The target is Activator of Hsp90 ATPase homologue 1/2-like C-terminal domain-containing protein, from Alphaproteobacteria.

Target sequence: MLKPIDLIFERDIRASLATVWACLTDPKLIAQWFFAVDFKPLVGHRFRISGEAVPGWRGWTEVEVLEIVAPTHMAWSFDCADKAPAGRVVFSLQQHVGFVRLVLTHNGQVPATTLRLLGAGWEEYTGNLRTLAETL

Starting nanobody, numbered sequentially along the chain: QLQLVESGGGLVQPGGSLRLSCEASGFTFSRYSMAWYRQAPGKQRELVAFIDRTGYAAYADSVKGRFTISRDNAKNTVYLQMNSLRPEDTAIYYCAKFRFMAPRDDDNYWGKGTPVTVSS

Backbone model:
Amino acid sequence: MLKPIDLIFERDIRASLATVWACLTDPKLIAQWFFAVDFKPLVGHRFRISGEAVPGWRGWTEVEVLEIVAPTHMAWSFDCADKAPAGRVVFSLQQHVGFVRLVLTHNGQVPATTLRLLGAGWEEYTGNLRTLAETL
Amino acid sequence: QLQLVESGGGLVQPGGSLRLSCEASGFTFSRYSMAWYRQAPGKQRELVAFIDRTGYAAYADSVKGRFTISRDNAKNTVYLQMNSLRPEDTAIYYCAKFRFMAPRDDDNYWGKGTPVTVSS
């Protein structure tokens, strides 16, 4: 049975907008908060995240870069489960006085175990992104 | 320094039970998903079960219904209750932080593990 994905994560990051944007779009930096993946900041570019299959995840996710509005917006399709349509992940950056607010949203439908994995994963990885950006 | 110390393994007959424990230190245990993995001789390390921060658990098909993962955040400890053990459960069992989508050969910390032998 598919469950709705309606995840939202916010991080207030004490770094410049350019630094946070680089963390989202430079594959060398992505490898530090997320994974080493064949990312390119180009609409239509596709890449695969591969790892160990576990309950709730088949062992790979297909990603397509859907939208880029530098330096504040990027959207991905996120196809992580066989019997579910690809989800949509959006990274949004908002400049504030003294910090940049990152908002990550993930919408779609996945099995219940997959939803738990996504929630825990994005919690960890958006935290890693904040830490990385604040130390650059 | 991150440390994970597994215990509770041993020799047991088929159909028997064991309870594994893993005491964690060096990180904020309650904020992370935890997992048990196992590695049989000549095989790759494989996930057995994971448990998220809230206590939601999931299991490899090969152990579902026989094994139960649990956690005690006050003791920084994760457990694996193993019932109805079979010879194919023979392996070294490891606990670790569970990192969704991480590569199999990820930089996760791995302790010494606790050996489990199921043999008649």

All structures and changes in binding described here are computed predictions, not laboratory measurements.

Binder T54, in CDR2, hydrogen-bonds to target R116. What does T54→D do in the first round?

Prediction: The variant ranks better and becomes the parent, the design on which further edits are made. D54 only grazes R116, and binder R99 loses its salt bridge to target E124. A negative charge near the arginine probably helps even without close contact.

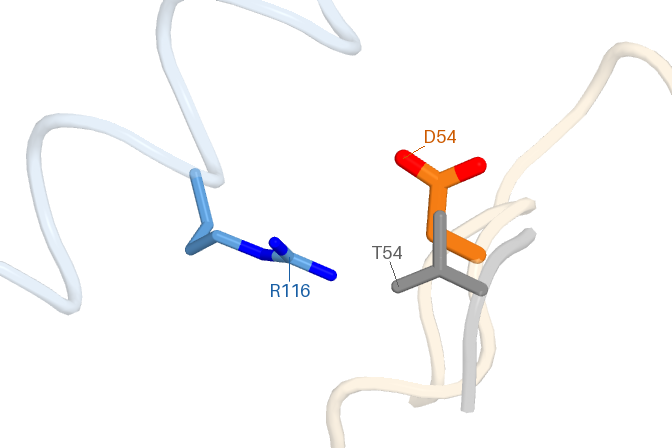
T54→D beside target R116, with the old side chain in gray, the new one in orange and the target in blue. Here and below, any dashes link polar atoms that lie close in one sampled model; a bond that most other predictions lack is treated as absent in the text.

In CDR3, binder F100 rests against target W57, L117 and L118, and its backbone hydrogen-bonds to Y125. How does F100→M fare?

Prediction: The edit is predicted to be neutral, and the parent keeps F100. Methionine retains the backbone bond and lies against target L117, A120 and G121. Neighboring contacts are both gained and lost, and may roughly cancel.

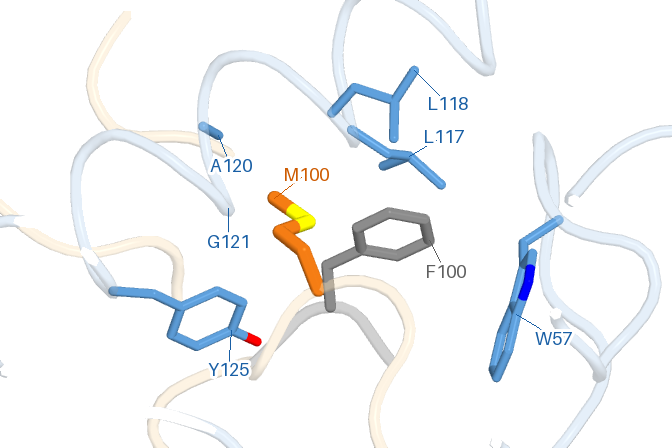
F100→M among target W57, L117, L118, A120, G121 and Y125.

Binder R53, in CDR2, forms a salt bridge with target E123 in the starting design but only brushes it in the parent. What follows from R53→K?

Prediction: This edit is predicted to strengthen binding and is carried forward. Lysine keeps the positive charge and makes equally light contact with E123, so the contacts do not explain the gain.

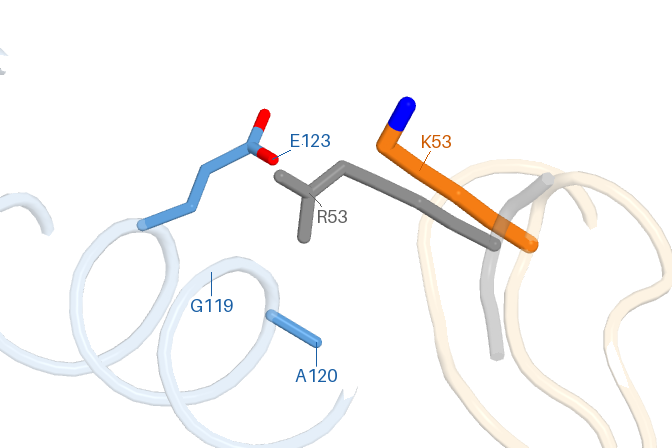
R53→K near target G119, A120 and E123.

Binder F98, in CDR3, sits against the hydrophobic target residues V54 and L117. What happens with F98→W?

Prediction: The variant ranks far worse. Tryptophan keeps both contacts and adds a hydrogen bond to the backbone of target E52, while binder R99 regains its salt bridge. However, three binder-to-target contacts disappear: F50 against P55, the Y56 hydrogen bond to T113, and a salt bridge that D54 makes with R116 in this parent. The larger ring may shift the binder at the expense of CDR2.

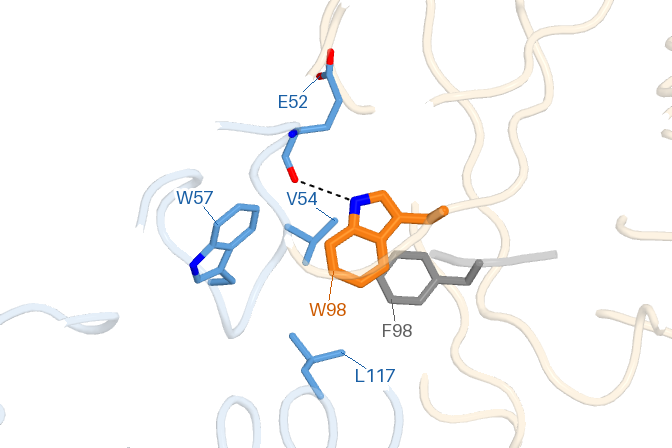
F98→W with target E52, V54, W57 and L117.

Binder R99, also in CDR3, lies just within reach of target F34, F35, E124 and Y125. How does R99→L compare with the parent?

Prediction: Leucine is predicted to be strongly deleterious. It settles against target E124 and Y125, and binder K97 gains a salt bridge to E124. Meanwhile binder M101 loses target F34 and F78, and binder F50 loses target P55. The long, charged arginine may support the loop's placement more than its light contacts suggest.

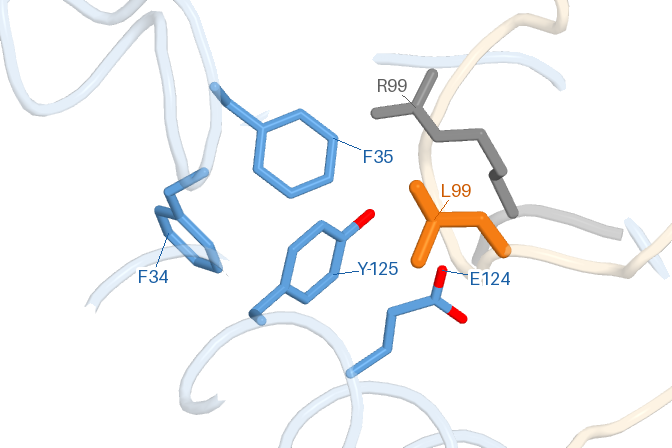
R99→L with target F34, F35, E124 and Y125.

Binder A102, in CDR3, shares a backbone-to-backbone hydrogen bond with target E52. What is the effect of A102→L?

Prediction: Binding is predicted to weaken sharply. The variant has no reliable modelled placement on the target, so its contacts cannot be read. Where two backbones approach this closely, there may be no room for leucine.

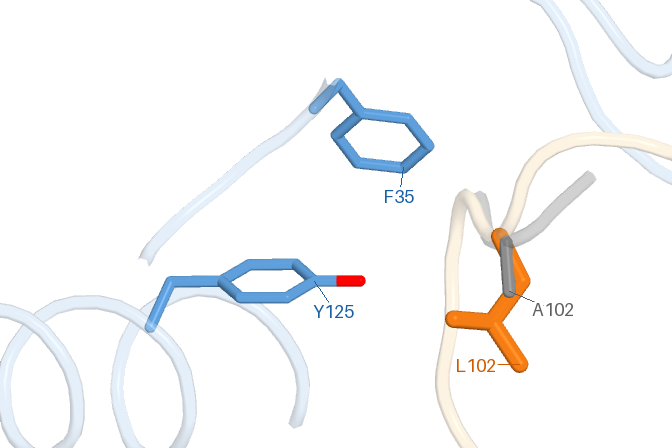
A102→L near target F35 and Y125.

Binder M101 reaches from CDR3 into a hydrophobic pocket formed by target F34, F35, I49, W57 and F78. How does M101→Y turn out?

Prediction: It ranks far worse, and the bound arrangement becomes uncertain. A rigid ring with a polar hydroxyl probably cannot follow the contours that flexible methionine fits.

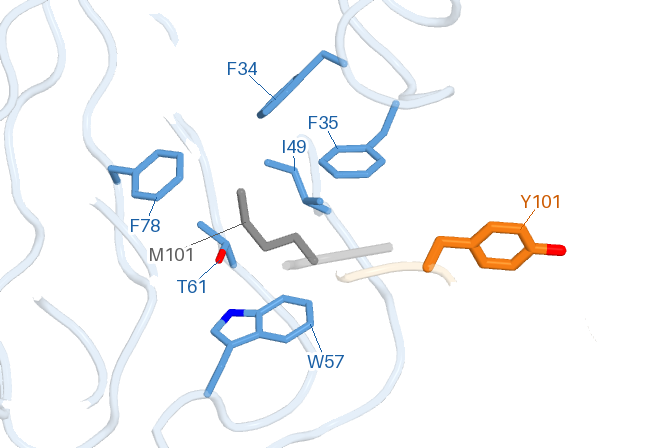
M101→Y laid onto the parent's pose, with target F34, F35, I49, W57, T61 and F78.

This round returns to binder R99 and its glancing contacts with target F34, F35, E124 and Y125. What does R99→I do?

Prediction: The edit is predicted to weaken binding greatly. Like leucine, isoleucine leans on target E124 and Y125, and binder K97 pairs with E124. Binder F50 trades target P55 for T113, while binder A102 loses its backbone bond to target E52 and binder R104 no longer packs against that residue. Both aliphatic replacements seem to gain local packing while disturbing the wider interface.

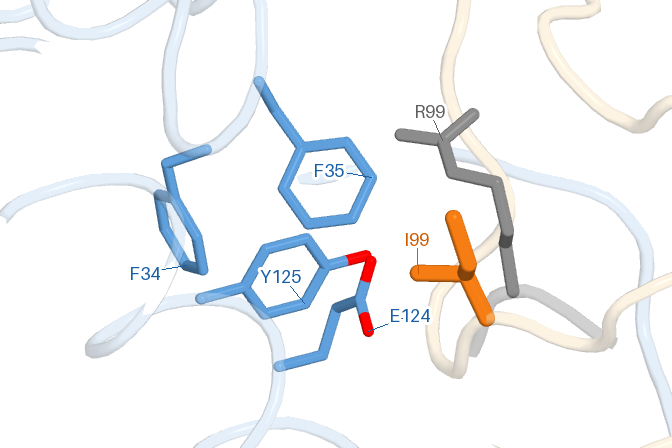
R99→I with target F34, F35, E124 and Y125.

Binder A58, in CDR2, sits against target P55. Where does A58→R rank?

Prediction: It ranks far worse than the parent. Arginine keeps the P55 contact and both touches and hydrogen-bonds to target T113. Yet binder Y56 loses its packing against T113, binder F50 leaves P55, and the salt bridge from binder D54 to target R116 breaks. The long side chain likely displaces its CDR2 neighbors.

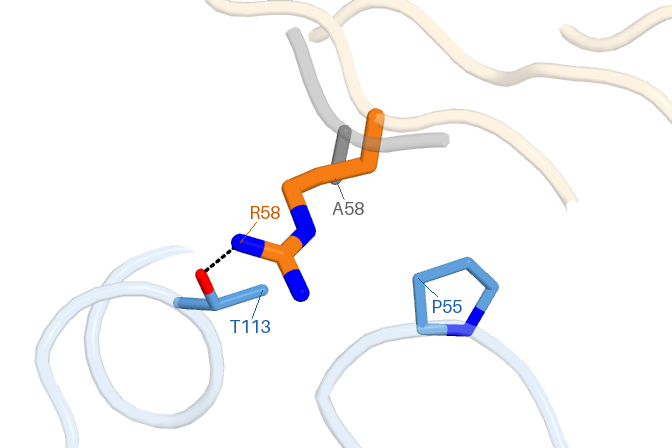
A58→R beside target P55 and T113.

Binder A102 still holds its backbone hydrogen bond to target E52 in the parent. What comes of A102→S?

Prediction: Serine is predicted to be deleterious. It makes only faint contact with target F35, S50, G51 and E52, and the backbone bond is absent. Taken with the leucine result, this suggests a preference for a side chain that is both small and nonpolar.

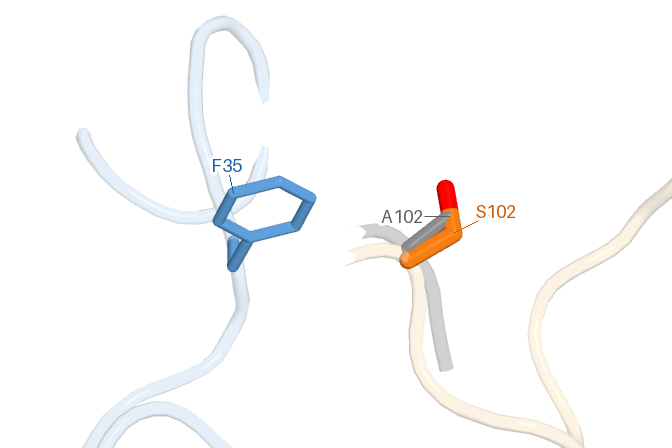
A102→S beside target F35.

The ring of binder F98 lies on target V54 and L117. How does the design respond to F98→P?

Prediction: A large loss of binding is predicted, and no dependable complex emerges. Proline removes the aromatic ring and constrains the backbone, either of which could upset CDR3. Since tryptophan also fares poorly, the site appears to suit the size and shape of phenylalanine.

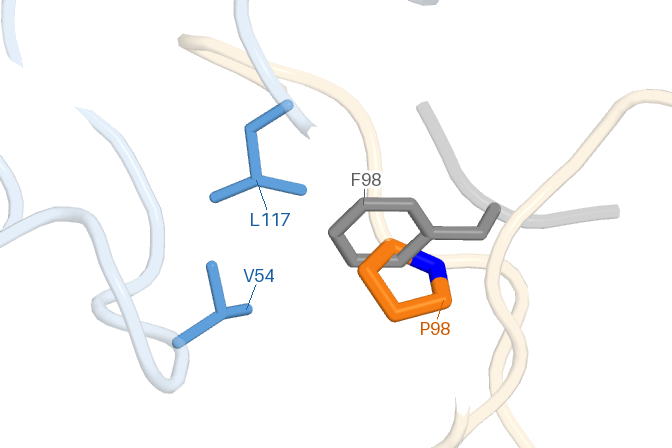
F98→P with target V54 and L117.

Binder M101 is surrounded by target F34, F35, I49, W57 and F78. What does M101→I bring?

Prediction: This variant ranks far worse and cannot be placed on the target with confidence. Isoleucine is hydrophobic, but it is shorter than methionine and branches near the backbone. Together with the tyrosine result, this suggests that the pocket needs a slender, flexible chain.

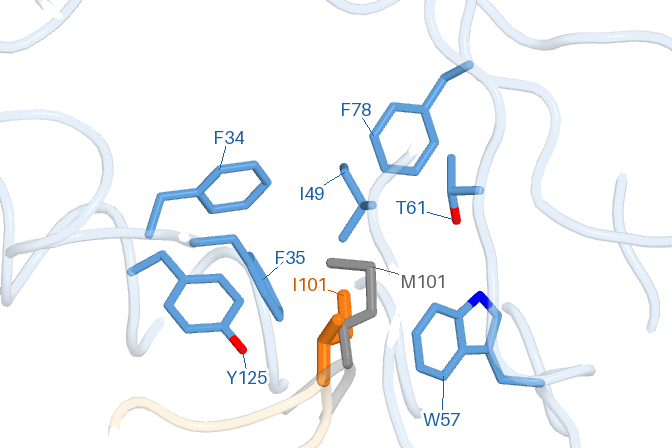
M101→I among target F34, F35, I49, W57, T61, F78 and Y125.

In CDR1, binder S33 makes marginal contact with target A120. What is the result of S33→T?

Prediction: The edit is predicted to be beneficial and joins the parent. Threonine still only skims A120, and the backbone bond between binder A102 and target E52 is lost. The added methyl group might steady the local structure, but the contacts offer no clear reason for the gain.

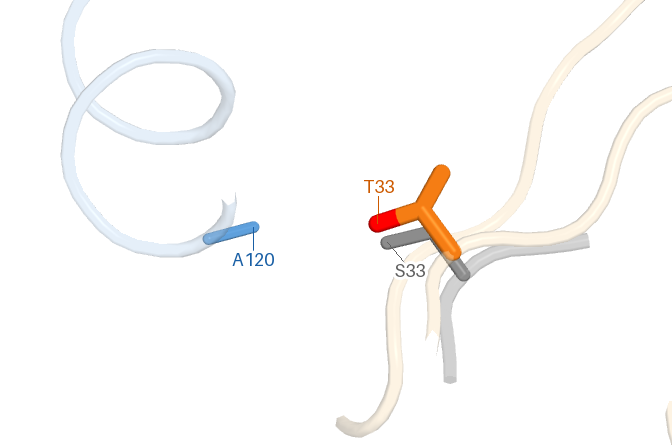
S33→T beside target A120.

Binder D52, in CDR2, forms a salt bridge with target R116. How does D52→R fare?

Prediction: It is predicted to be highly deleterious, leaving no trustworthy bound structure. Reversing the charge removes the acidic partner of R116 and probably sets two long, positive side chains against each other.

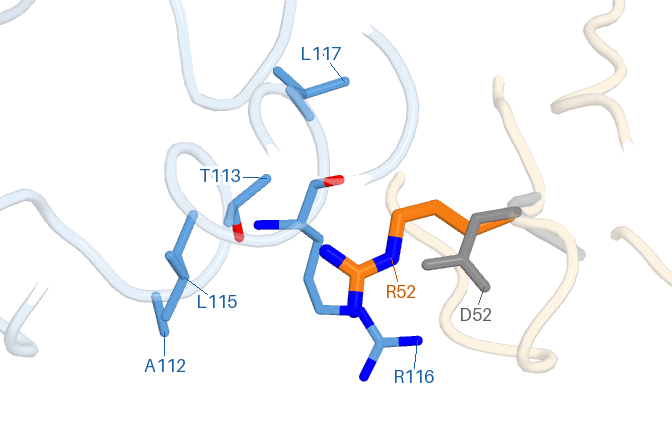
D52→R laid onto the parent's pose, with target A112, T113, L115, R116 and L117.

With binder D52 still paired to target R116 in the parent, what does D52→W do?

Prediction: The variant ranks far worse, and its position on the target is again unresolved. Tryptophan is uncharged, so repulsion alone cannot account for both results. The lost salt bridge, the added bulk or both are the likely cause.

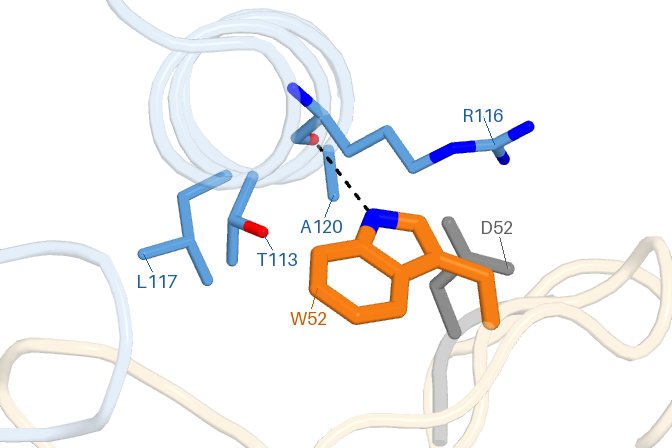
D52→W with target T113, R116, L117 and A120.

The best design of the series carries S33→T/R53→K/T54→D. It ranks far better than the start, and its interface is predicted with confidence.

Its sequence: QLQLVESGGGLVQPGGSLRLSCEASGFTFSRYTMAWYRQAPGKQRELVAFIDKDGYAAYADSVKGRFTISRDNAKNTVYLQMNSLRPEDTAIYYCAKFRFMAPRDDDNYWGKGTPVTVSS

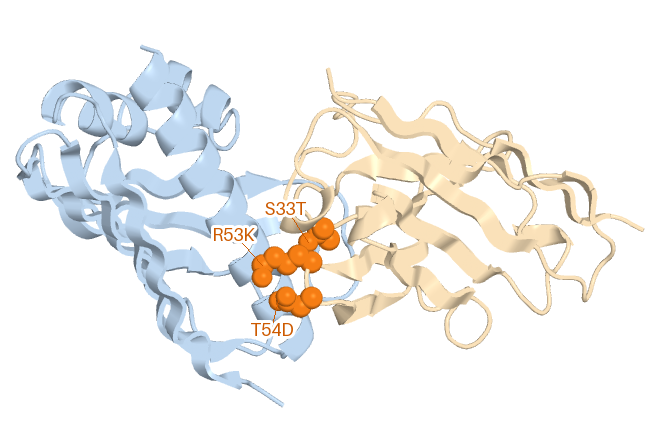
The whole final complex, with the target in pale blue, the binder in pale orange and the side chains that differ from the start as orange spheres.

Against this target, the predictions favor a closely fitted hydrophobic CDR3. Binder M101 supplies a flexible, unbranched chain for the pocket of target F34, F35, I49, W57 and F78, and binder F98 covers target V54 and L117. Binder position 100 is more forgiving, with phenylalanine and methionine ranking alike. Alanine is preferred at binder position 102, and arginine at 99, where it hydrogen-bonds to the backbone of target F34 in the final design.

In CDR2, the predictions favor short acidic side chains at 52 and 54, both of which end up in salt bridges with target R116. Lysine is preferred to arginine at binder position 53, and threonine to serine at 33 in CDR1, for reasons that remain unclear. Binder F50, Y56 and A58 together cover target P55, T113, R116 and L117. Other modelled contacts, untested by edits, join binder Y32 to target E124, binder R104 to target E52, and the binder's framework L47 to target E52, V54 and P55.

The predictions disfavor bulky replacements at binder positions 52, 58 and 102, serine at 102, tryptophan or proline at 98, branched aliphatic chains at 99, and tyrosine or isoleucine at 101. A new contact is best judged by what happens around it, since several edits that add one also loosen their neighbors and rank far worse.